The target is an ArsR family transcriptional regulator from Gammaproteobacteria. Its binding site is largely helical, with adjoining strands and loops.

Target sequence: MSADKFFKCLADETRLRCLALLYSRDALCVCDLTEALETSQPKISRHLAQLRACDLVSDHREGQWVFYRLHPDLAPWQLNVLNSTHAALASKLTFREDLRRLEAAEYRKPATRCP

Starting nanobody: QVQLVESGGGSVQAGGSLRLSCAASGYVSNIARIAWFRQAPGKGDERVAVIVILYDVTNYADSVKGRFTISQDNAKNTVYLQMNSLKPEDTALYYCASQAYVSRRNGFDNWGQGTQVTVSS

Predicted structure:
């Protein structure tokens, strides 16, 4: 993946928020991201498709759910860029509250499936 | 590879306090989250606290909220569990685990050996 394609893919707040959650966790489904970011599922799905097209994330199916993760083949320099970017964003309320919502949900025993 | 070593366990009277330490070494820049788990005799594992390292965001199991505090000292690559108002039911083997940024599954992939906490009534 070329460096300019990599940075172009990072240049969106919603995509950065998705990546922050995936960077802090292994695999998440669309509903996890929708709930954490408090935004619509079509918007999240569109941004995940863009992240997948630029090889920043990959997906896999477990049963009837599709899970997304950081691409396993990201080079060390790409991970260092993500780390530095998210360290700079860690003080921003938007990113902190997204992560807080996600971490709180992990403690709840699911009553229903995440579609 | 990440190595995790717990310390600070021991015996304490009910109502007392202990502070556990989880010292990380090796490829520590790859650590996304650290959690404390406990295993009581005859029971399964319980995740009692978690900290997301970059964001310093924490969460707790309901059983320990208000009594336990997880924190970090990044200069020492160490995560702490401050346990206050200890009860006999807090008696367990306590261990820390780390999750890497690029992990195959949503789970913890490095585990410490554990430190015993015994709370007598």
């Amino acid at each position: 993946m070329s460096a300019d394609k990599f940075f172009k893919c990072l240049a969106d707040e919603t995509r950065l928020r998705c990546l922050a959650l995936l960077y802090s966790r292994d695999a998440l489904c669309v509903c996890d991201l929708t709930e954490a970011l408090e935004t619509s599922q079509p918007k999240i799905s569109r941004h995940l498709a863009q992240l997948r097209a630029c090889d920043l994330v990959s997906d896999h199916r477990e049963g009837q759910w599709v899970f997304y993760r950081l691409h396993p083949d990201l080079a060390p320099w790409q991970l260092n860029v993500l780390n530095s970017t998210h360290a700079a964003l860690a003080s921003k309320l938007t990113f902190r509250e997204d992560l807080r919502r996600l971490e709180a949900a992990e403690y709840r025993k699911p009553a229903t499936r995440c579609p | 590879q990440v190595q995790l070593v717990e310390s600070g366990g021991g015996s304490v009277q009910a109502g007392g306090s202990l502070r556990l330490s989880c010292a990380a070494s090796g490829y520590v820049s790859n650590i996304a989250r650290i959690a404390w788990f406990r295993q009581a005799p005859g029971k399964g594992d319980e995740r009692v606290a978690v900290i997301v390292i970059l964001y310093d965001v924490t969460n707790y199991a309901d059983s320990v909220k208000g009594r336990f505090t997880i924190s970090q000292d990044n200069a020492k690559n160490t995560v702490y569990l401050q346990m206050n108002s200890l009860k006999p039911e807090d008696t367990a083997l306590y261990y820390c685990a780390s999750q890497a940024y690029v992990s195959r599954r949503n789970g913890f992939d490095n585990w410490g050996q554990g430190t015993q906490v015994t709370v007598s009534s």

All structures and outcomes here are computed predictions, not experimental findings. Numbering runs sequentially along each chain, not by an antibody scheme. Replacements are always in the nanobody, and each mutant is built from and compared with the incumbent, the best design so far.

What does R33N+Y101F do to the starting design? It gives a poorer predicted binder, with no reliable pose. In the incumbent, CDR1 Arg33 forms salt bridges with target Glu103 and Glu106, while CDR3 Tyr101 rests against target Tyr23. Losing the charge may outweigh any relief from repulsion by nearby target Arg25, though the missing tyrosine hydroxyl could also matter.

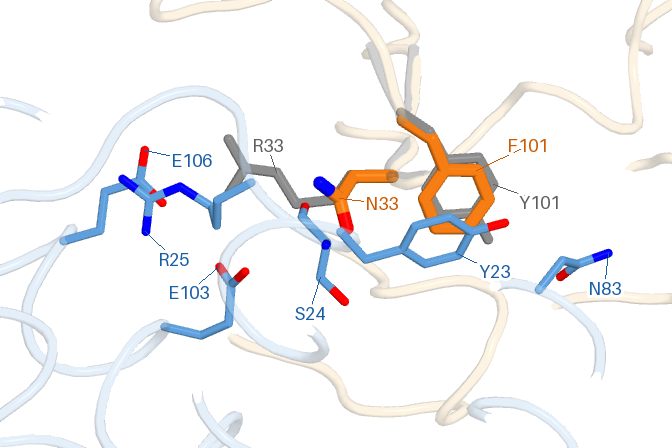
R33N+Y101F on the earlier pose near target Tyr23, Arg25, Glu103 and Glu106, with old side chains gray, new ones orange and target residues blue. Each close-up shows one of several predicted models, with close polar atoms joined by dashes; some don't hold up in repeat predictions, and the text doesn't count them.

How does Y55M+N59R fare in CDR2? The calculation disfavors it and cannot place it with confidence. Binder Tyr55 lies against target Ala90, Phe95 and Leu99, and binder Asn59 against target Glu103, Ala104 and Tyr107. Flexible methionine may fill the nonpolar patch less well than a ring, or arginine may be too long for its site.

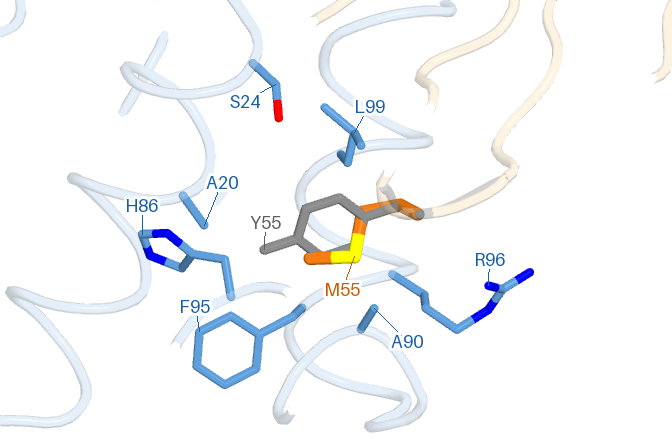
Y55M on the earlier pose, beside target Ala90, Phe95 and Leu99.

What follows from V50I+Y101H? The modelled interface improves, and this mutant becomes the incumbent. Binder His101 keeps the packing against target Tyr23 and adds hydrogen bonds to its side chain and backbone, plausibly through the ring nitrogens. Nearby, binder Val102 gains target Leu70 and Pro72, and binder Arg104 pairs with target Asp73. CDR2 gives up some contacts, including that of position 50 with target Tyr107. Histidine looks the likelier contributor, but is not tested alone.

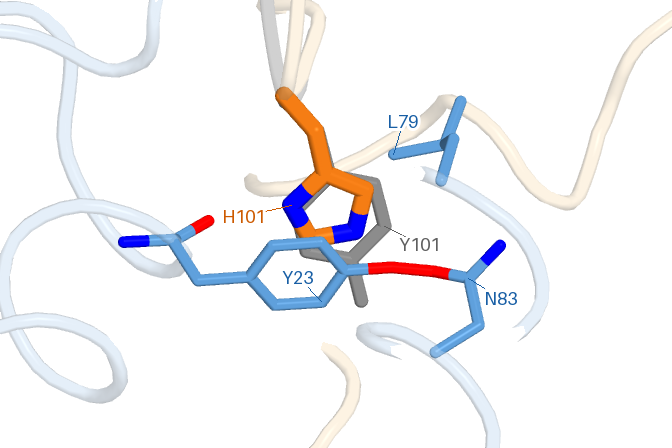
Y101H beside target Tyr23, Leu79 and Asn83.

How does CDR1 respond to A32L+R33W? The mutant is a far poorer predicted binder, lacking a dependable pose. Binder Ala32 and Arg33 sit against target Ser24 and Arg25, respectively. Bulky hydrophobic side chains may crowd this polar end of a helix.

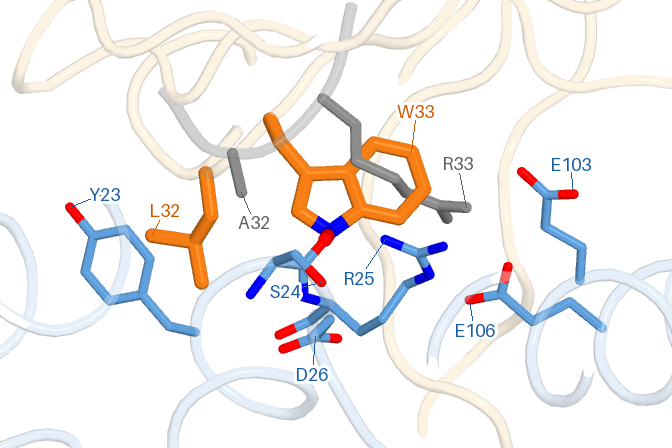
A32L+R33W near target Ser24, Arg25, Glu103 and Glu106.

What is the effect of N59Q+R105P? It is strongly disfavored, and its placement is uncertain. Binder Asn59 only grazes target Glu103, as binder Arg105 does target Arg69, so these contacts explain little. Proline restricts the backbone and might distort CDR3.

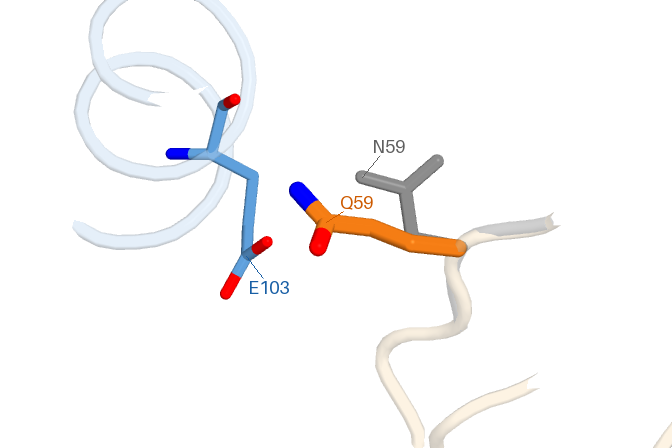
N59Q on the earlier pose, beside target Glu103.

Where does I50V+L54I lead? To a far better predicted binder, which is carried forward. The restored binder Val50 brushes target Glu103, while Ile54 meets the same target residues as leucine did: Tyr23, His86 and Ala87. Elsewhere, binder Ser29, Asn30 and Tyr55 gain contacts with target Asn83, Leu79 and Ala20, respectively, and binder Val102 loses target Leu70. The altered CDR2 side chains may let the loops settle more closely on the helices, though their effects cannot be separated.

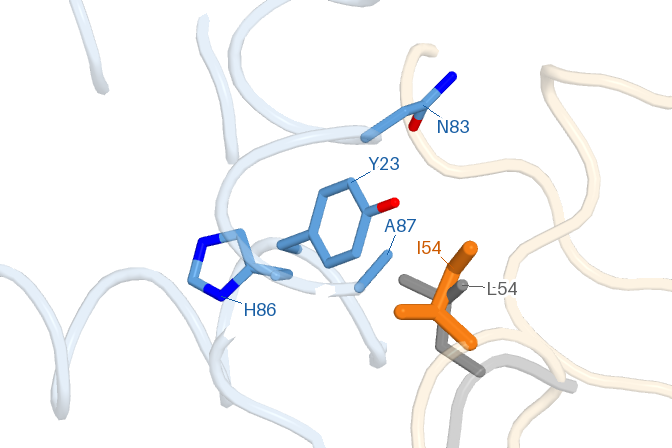
L54I beside target Tyr23, His86 and Ala87.

What happens with Y55S+S103G? The modelled interface deteriorates sharply, leaving no trustworthy pose. Binder Tyr55 covers target Ala20, Ala90, Phe95 and Leu99 and hydrogen-bonds to target His86, a reach serine probably cannot match. Binder Ser103 bonds to target Arg69 through its backbone, which glycine retains but may make too mobile.

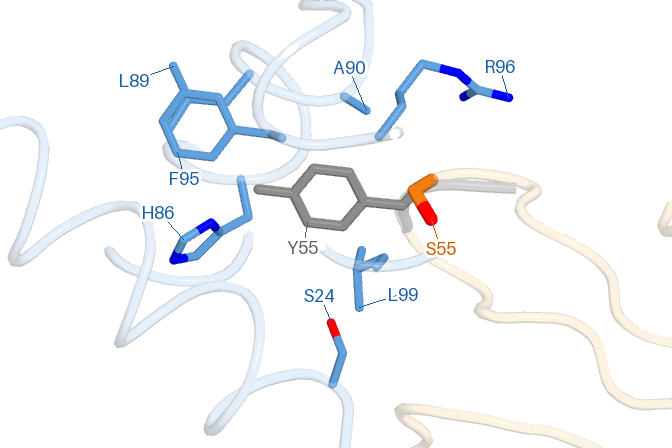
Y55S on the earlier pose, near target His86, Phe95 and Leu99.

How does Q99R+H101M compare in CDR3? The calculation strongly disfavors it and finds no convincing pose. Binder Gln99 lies against target Arg25 and Asp26, so arginine would meet a like charge as well as an opposite one. Methionine cannot reproduce the hydrogen bonding of binder His101 to target Tyr23. Either could contribute.

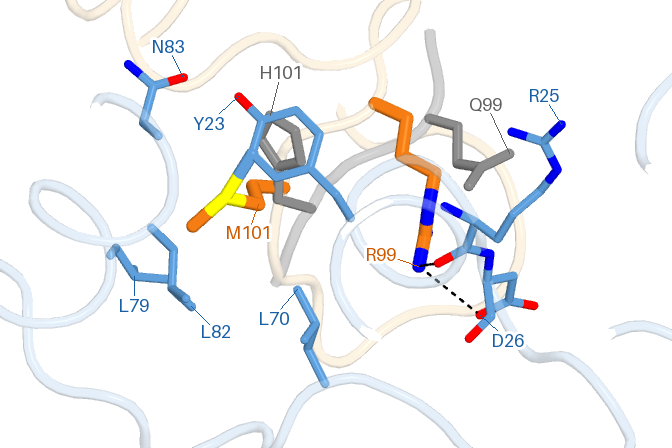
Q99R+H101M near target Tyr23, Arg25, Asp26 and Leu79.

What does S29D+Q99H bring? Predicted binding is essentially unchanged, and the incumbent stays. Binder Asp29 keeps the backbone hydrogen bond to target Asn83, which needs no particular side chain. Binder His99 preserves glutamine's contacts and adds hydrogen bonding to target Asp26. Meanwhile binder Val52 gains target Leu99 and binder Val57 loses target Arg100. Extra hydrogen bonds need not yield a net gain.

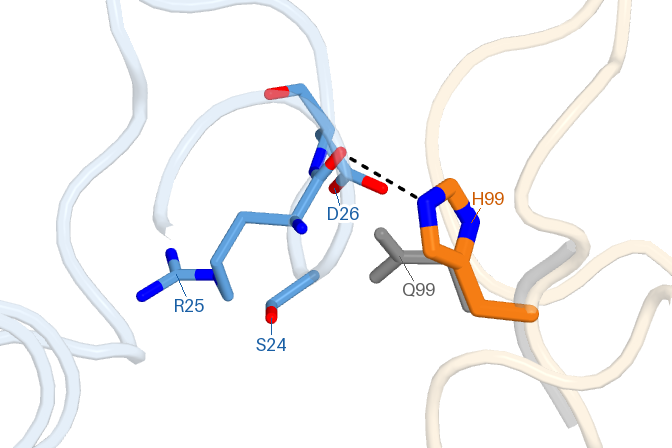
Q99H beside target Ser24, Arg25 and Asp26.

What about Y55T+S103Q? This is a much poorer predicted binder, with no settled placement. Threonine has a hydroxyl but lacks the ring that binder Tyr55 spreads across the target's nonpolar patch. That fits a need for an aromatic side chain, although glutamine could also disturb the CDR3 backbone beside target Arg69.

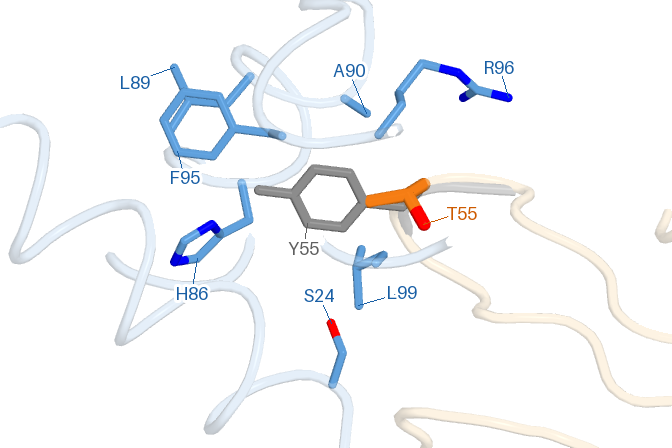
Y55T on the earlier pose, near target His86, Ala90 and Phe95.

How is D56W+V102L judged? It is heavily disfavored and cannot be positioned reliably. Binder Val102 nestles against target Pro72, Leu74 and Leu79, where the longer leucine may not fit. In CDR2, Asp56 only skims target Arg96, but tryptophan removes a complementary charge and adds considerable bulk.

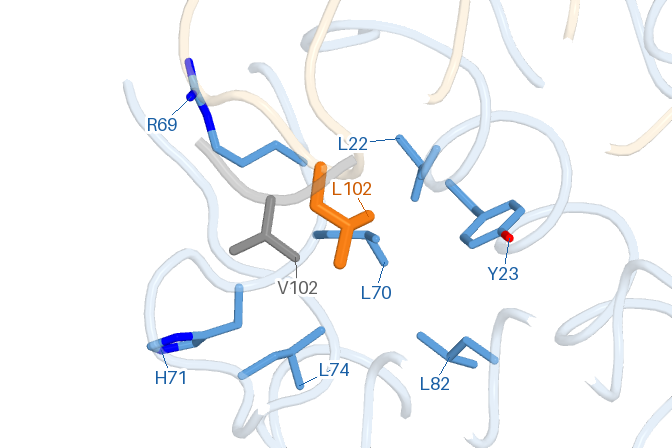
V102L on the earlier pose, near target Tyr23, Leu70 and Leu74.

What results from S29I+R104K? The modelled interface deteriorates greatly. Binder Ile29 keeps its backbone bond and adds packing against target Asn80 and Asn83. However, binder Lys104 hardly reaches target Pro72 and Asp73, where arginine supplied packing and a salt bridge. Framework Arg47 also loses its salt bridge to target Glu106. The lost charge pairs may outweigh the new packing.

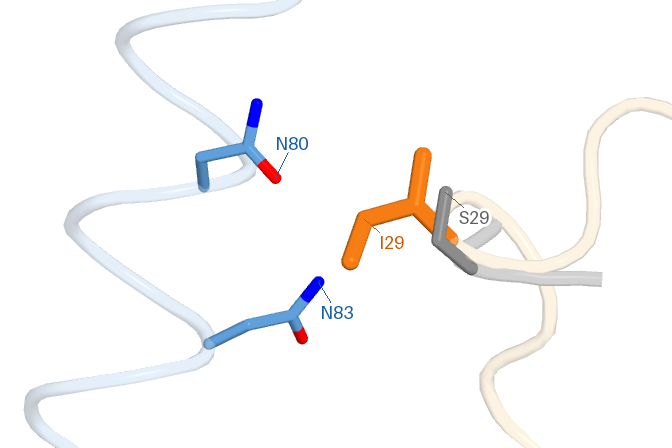
S29I beside target Asn80 and Asn83.

How does CDR3 take R105K+F108W? The calculation favors this mutant, making it the incumbent. Binder Lys105 keeps arginine's backbone hydrogen bond to target Arg69, and neither aromatic residue at binder position 108 touches the target consistently. The contacts do not explain the gain; an effect on the loop's own shape is one possibility.

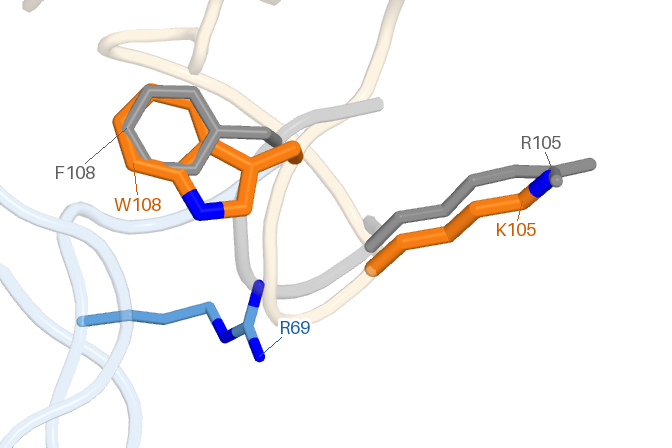
R105K+F108W with target Arg69.

What does H101Y+N106S do? It yields a far poorer predicted binder whose pose is unresolved. Returning to tyrosine removes the histidine that hydrogen-bonds to target Tyr23. Serine may also be too short to link target Glu62 and Arg69 as binder Asn106 does, so the reversion cannot take all the blame.

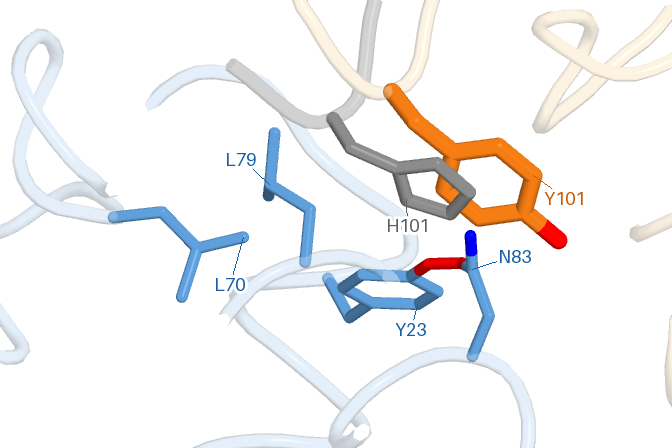
H101Y beside target Tyr23, Leu70 and Leu79.

How does V50R+I54M turn out? It is strongly disfavored, with no credible pose. Binder Val50 lies just within reach of target Glu103 and Tyr107, and arginine may be hard to accommodate despite the nearby acid. Methionine gives up the branched shape that binder Ile54 presents to target Tyr23, His86 and Ala87.

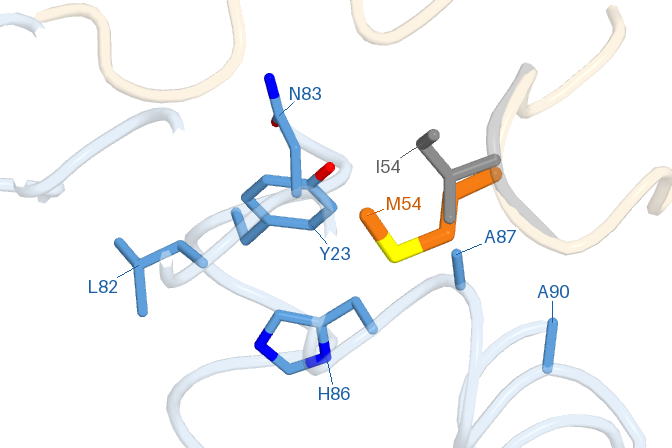
I54M on the earlier pose, beside target Tyr23, His86 and Ala87.

What comes of S29N+H101L? The modelled interface deteriorates severely, and no firm pose emerges. Leucine offers packing but cannot replace the side-chain hydrogen bonds from binder His101 to target Tyr23. That seems the likelier cause, since binder position 29 contacts target Asn83 through its backbone, but asparagine is not ruled out.

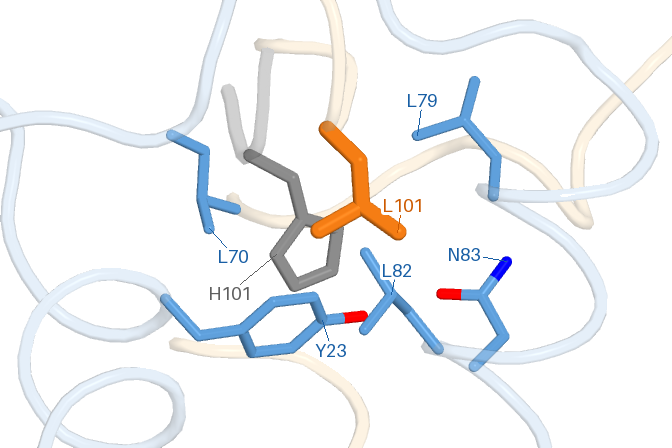
H101L near target Tyr23, Leu79 and Leu82.

Where does V52I+K105R stand? It is a much poorer predicted binder. In CDR2, Ile52 keeps target Glu103 and adds target Ser24 and Leu99, while binder Arg105 retains the backbone bond to target Arg69. The contacts leave the decline unexplained, and show that more packing is no guarantee of improvement.

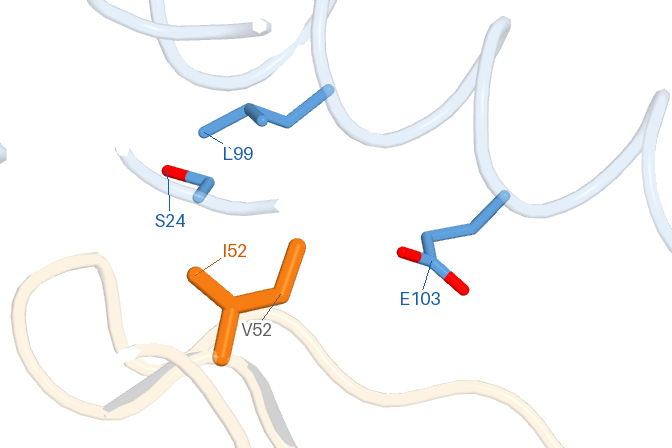
V52I beside target Ser24, Leu99 and Glu103.

How does R33K+V57Y perform? The calculation disfavors it by a wide margin and gives no secure pose. Lysine keeps the charge of binder Arg33 but may not span target Glu103 and Glu106 as the broad guanidinium group does. Tyrosine may overfill the place of binder Val57 against target Arg96, Leu99 and Arg100.

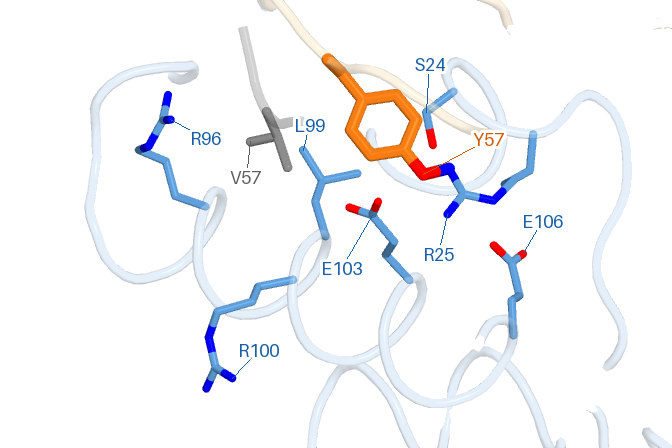
V57Y near target Arg96, Leu99 and Arg100.

The best design overall carries L54I+Y101H+R105K+F108W. It is a far better predicted binder than the starting nanobody, and its interface is modelled with confidence.

Final sequence: QVQLVESGGGSVQAGGSLRLSCAASGYVSNIARIAWFRQAPGKGDERVAVIVIIYDVTNYADSVKGRFTISQDNAKNTVYLQMNSLKPEDTALYYCASQAHVSRKNGWDNWGQGTQVTVSS

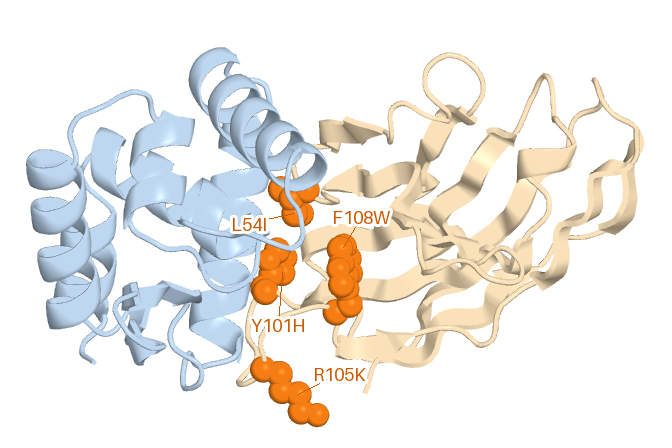
The final complex, with the target pale blue, the binder pale orange and side chains that differ from the start as orange spheres.

For this target, the predictions favor closely fitted nonpolar packing bordered by polar contacts, though paired replacements make each positional preference an inference. In CDR2, that means branched Ile54 against target Tyr23, His86 and Ala87, aromatic Tyr55 over the patch around target Phe95, and compact valines at 50, 52 and 57. In CDR3, it means His101 hydrogen-bonding to target Tyr23, small hydrophobic Val102 by target Pro72, and polar Asn106 linking target Glu62 and Arg69. Binder arginines at 33, 47 and 104 suit the target's acidic Glu103, Glu106 and Asp73. Binder Lys105 and Trp108 are favored together, for reasons the contacts do not reveal.

The predictions argue against shrinking binder Tyr55, removing His101's hydrogen bonding, adding bulk at 32 or the compact valines, and putting proline or glycine where CDR3 runs past target Arg69. They also caution against treating lysine as equivalent to a salt-bridging arginine.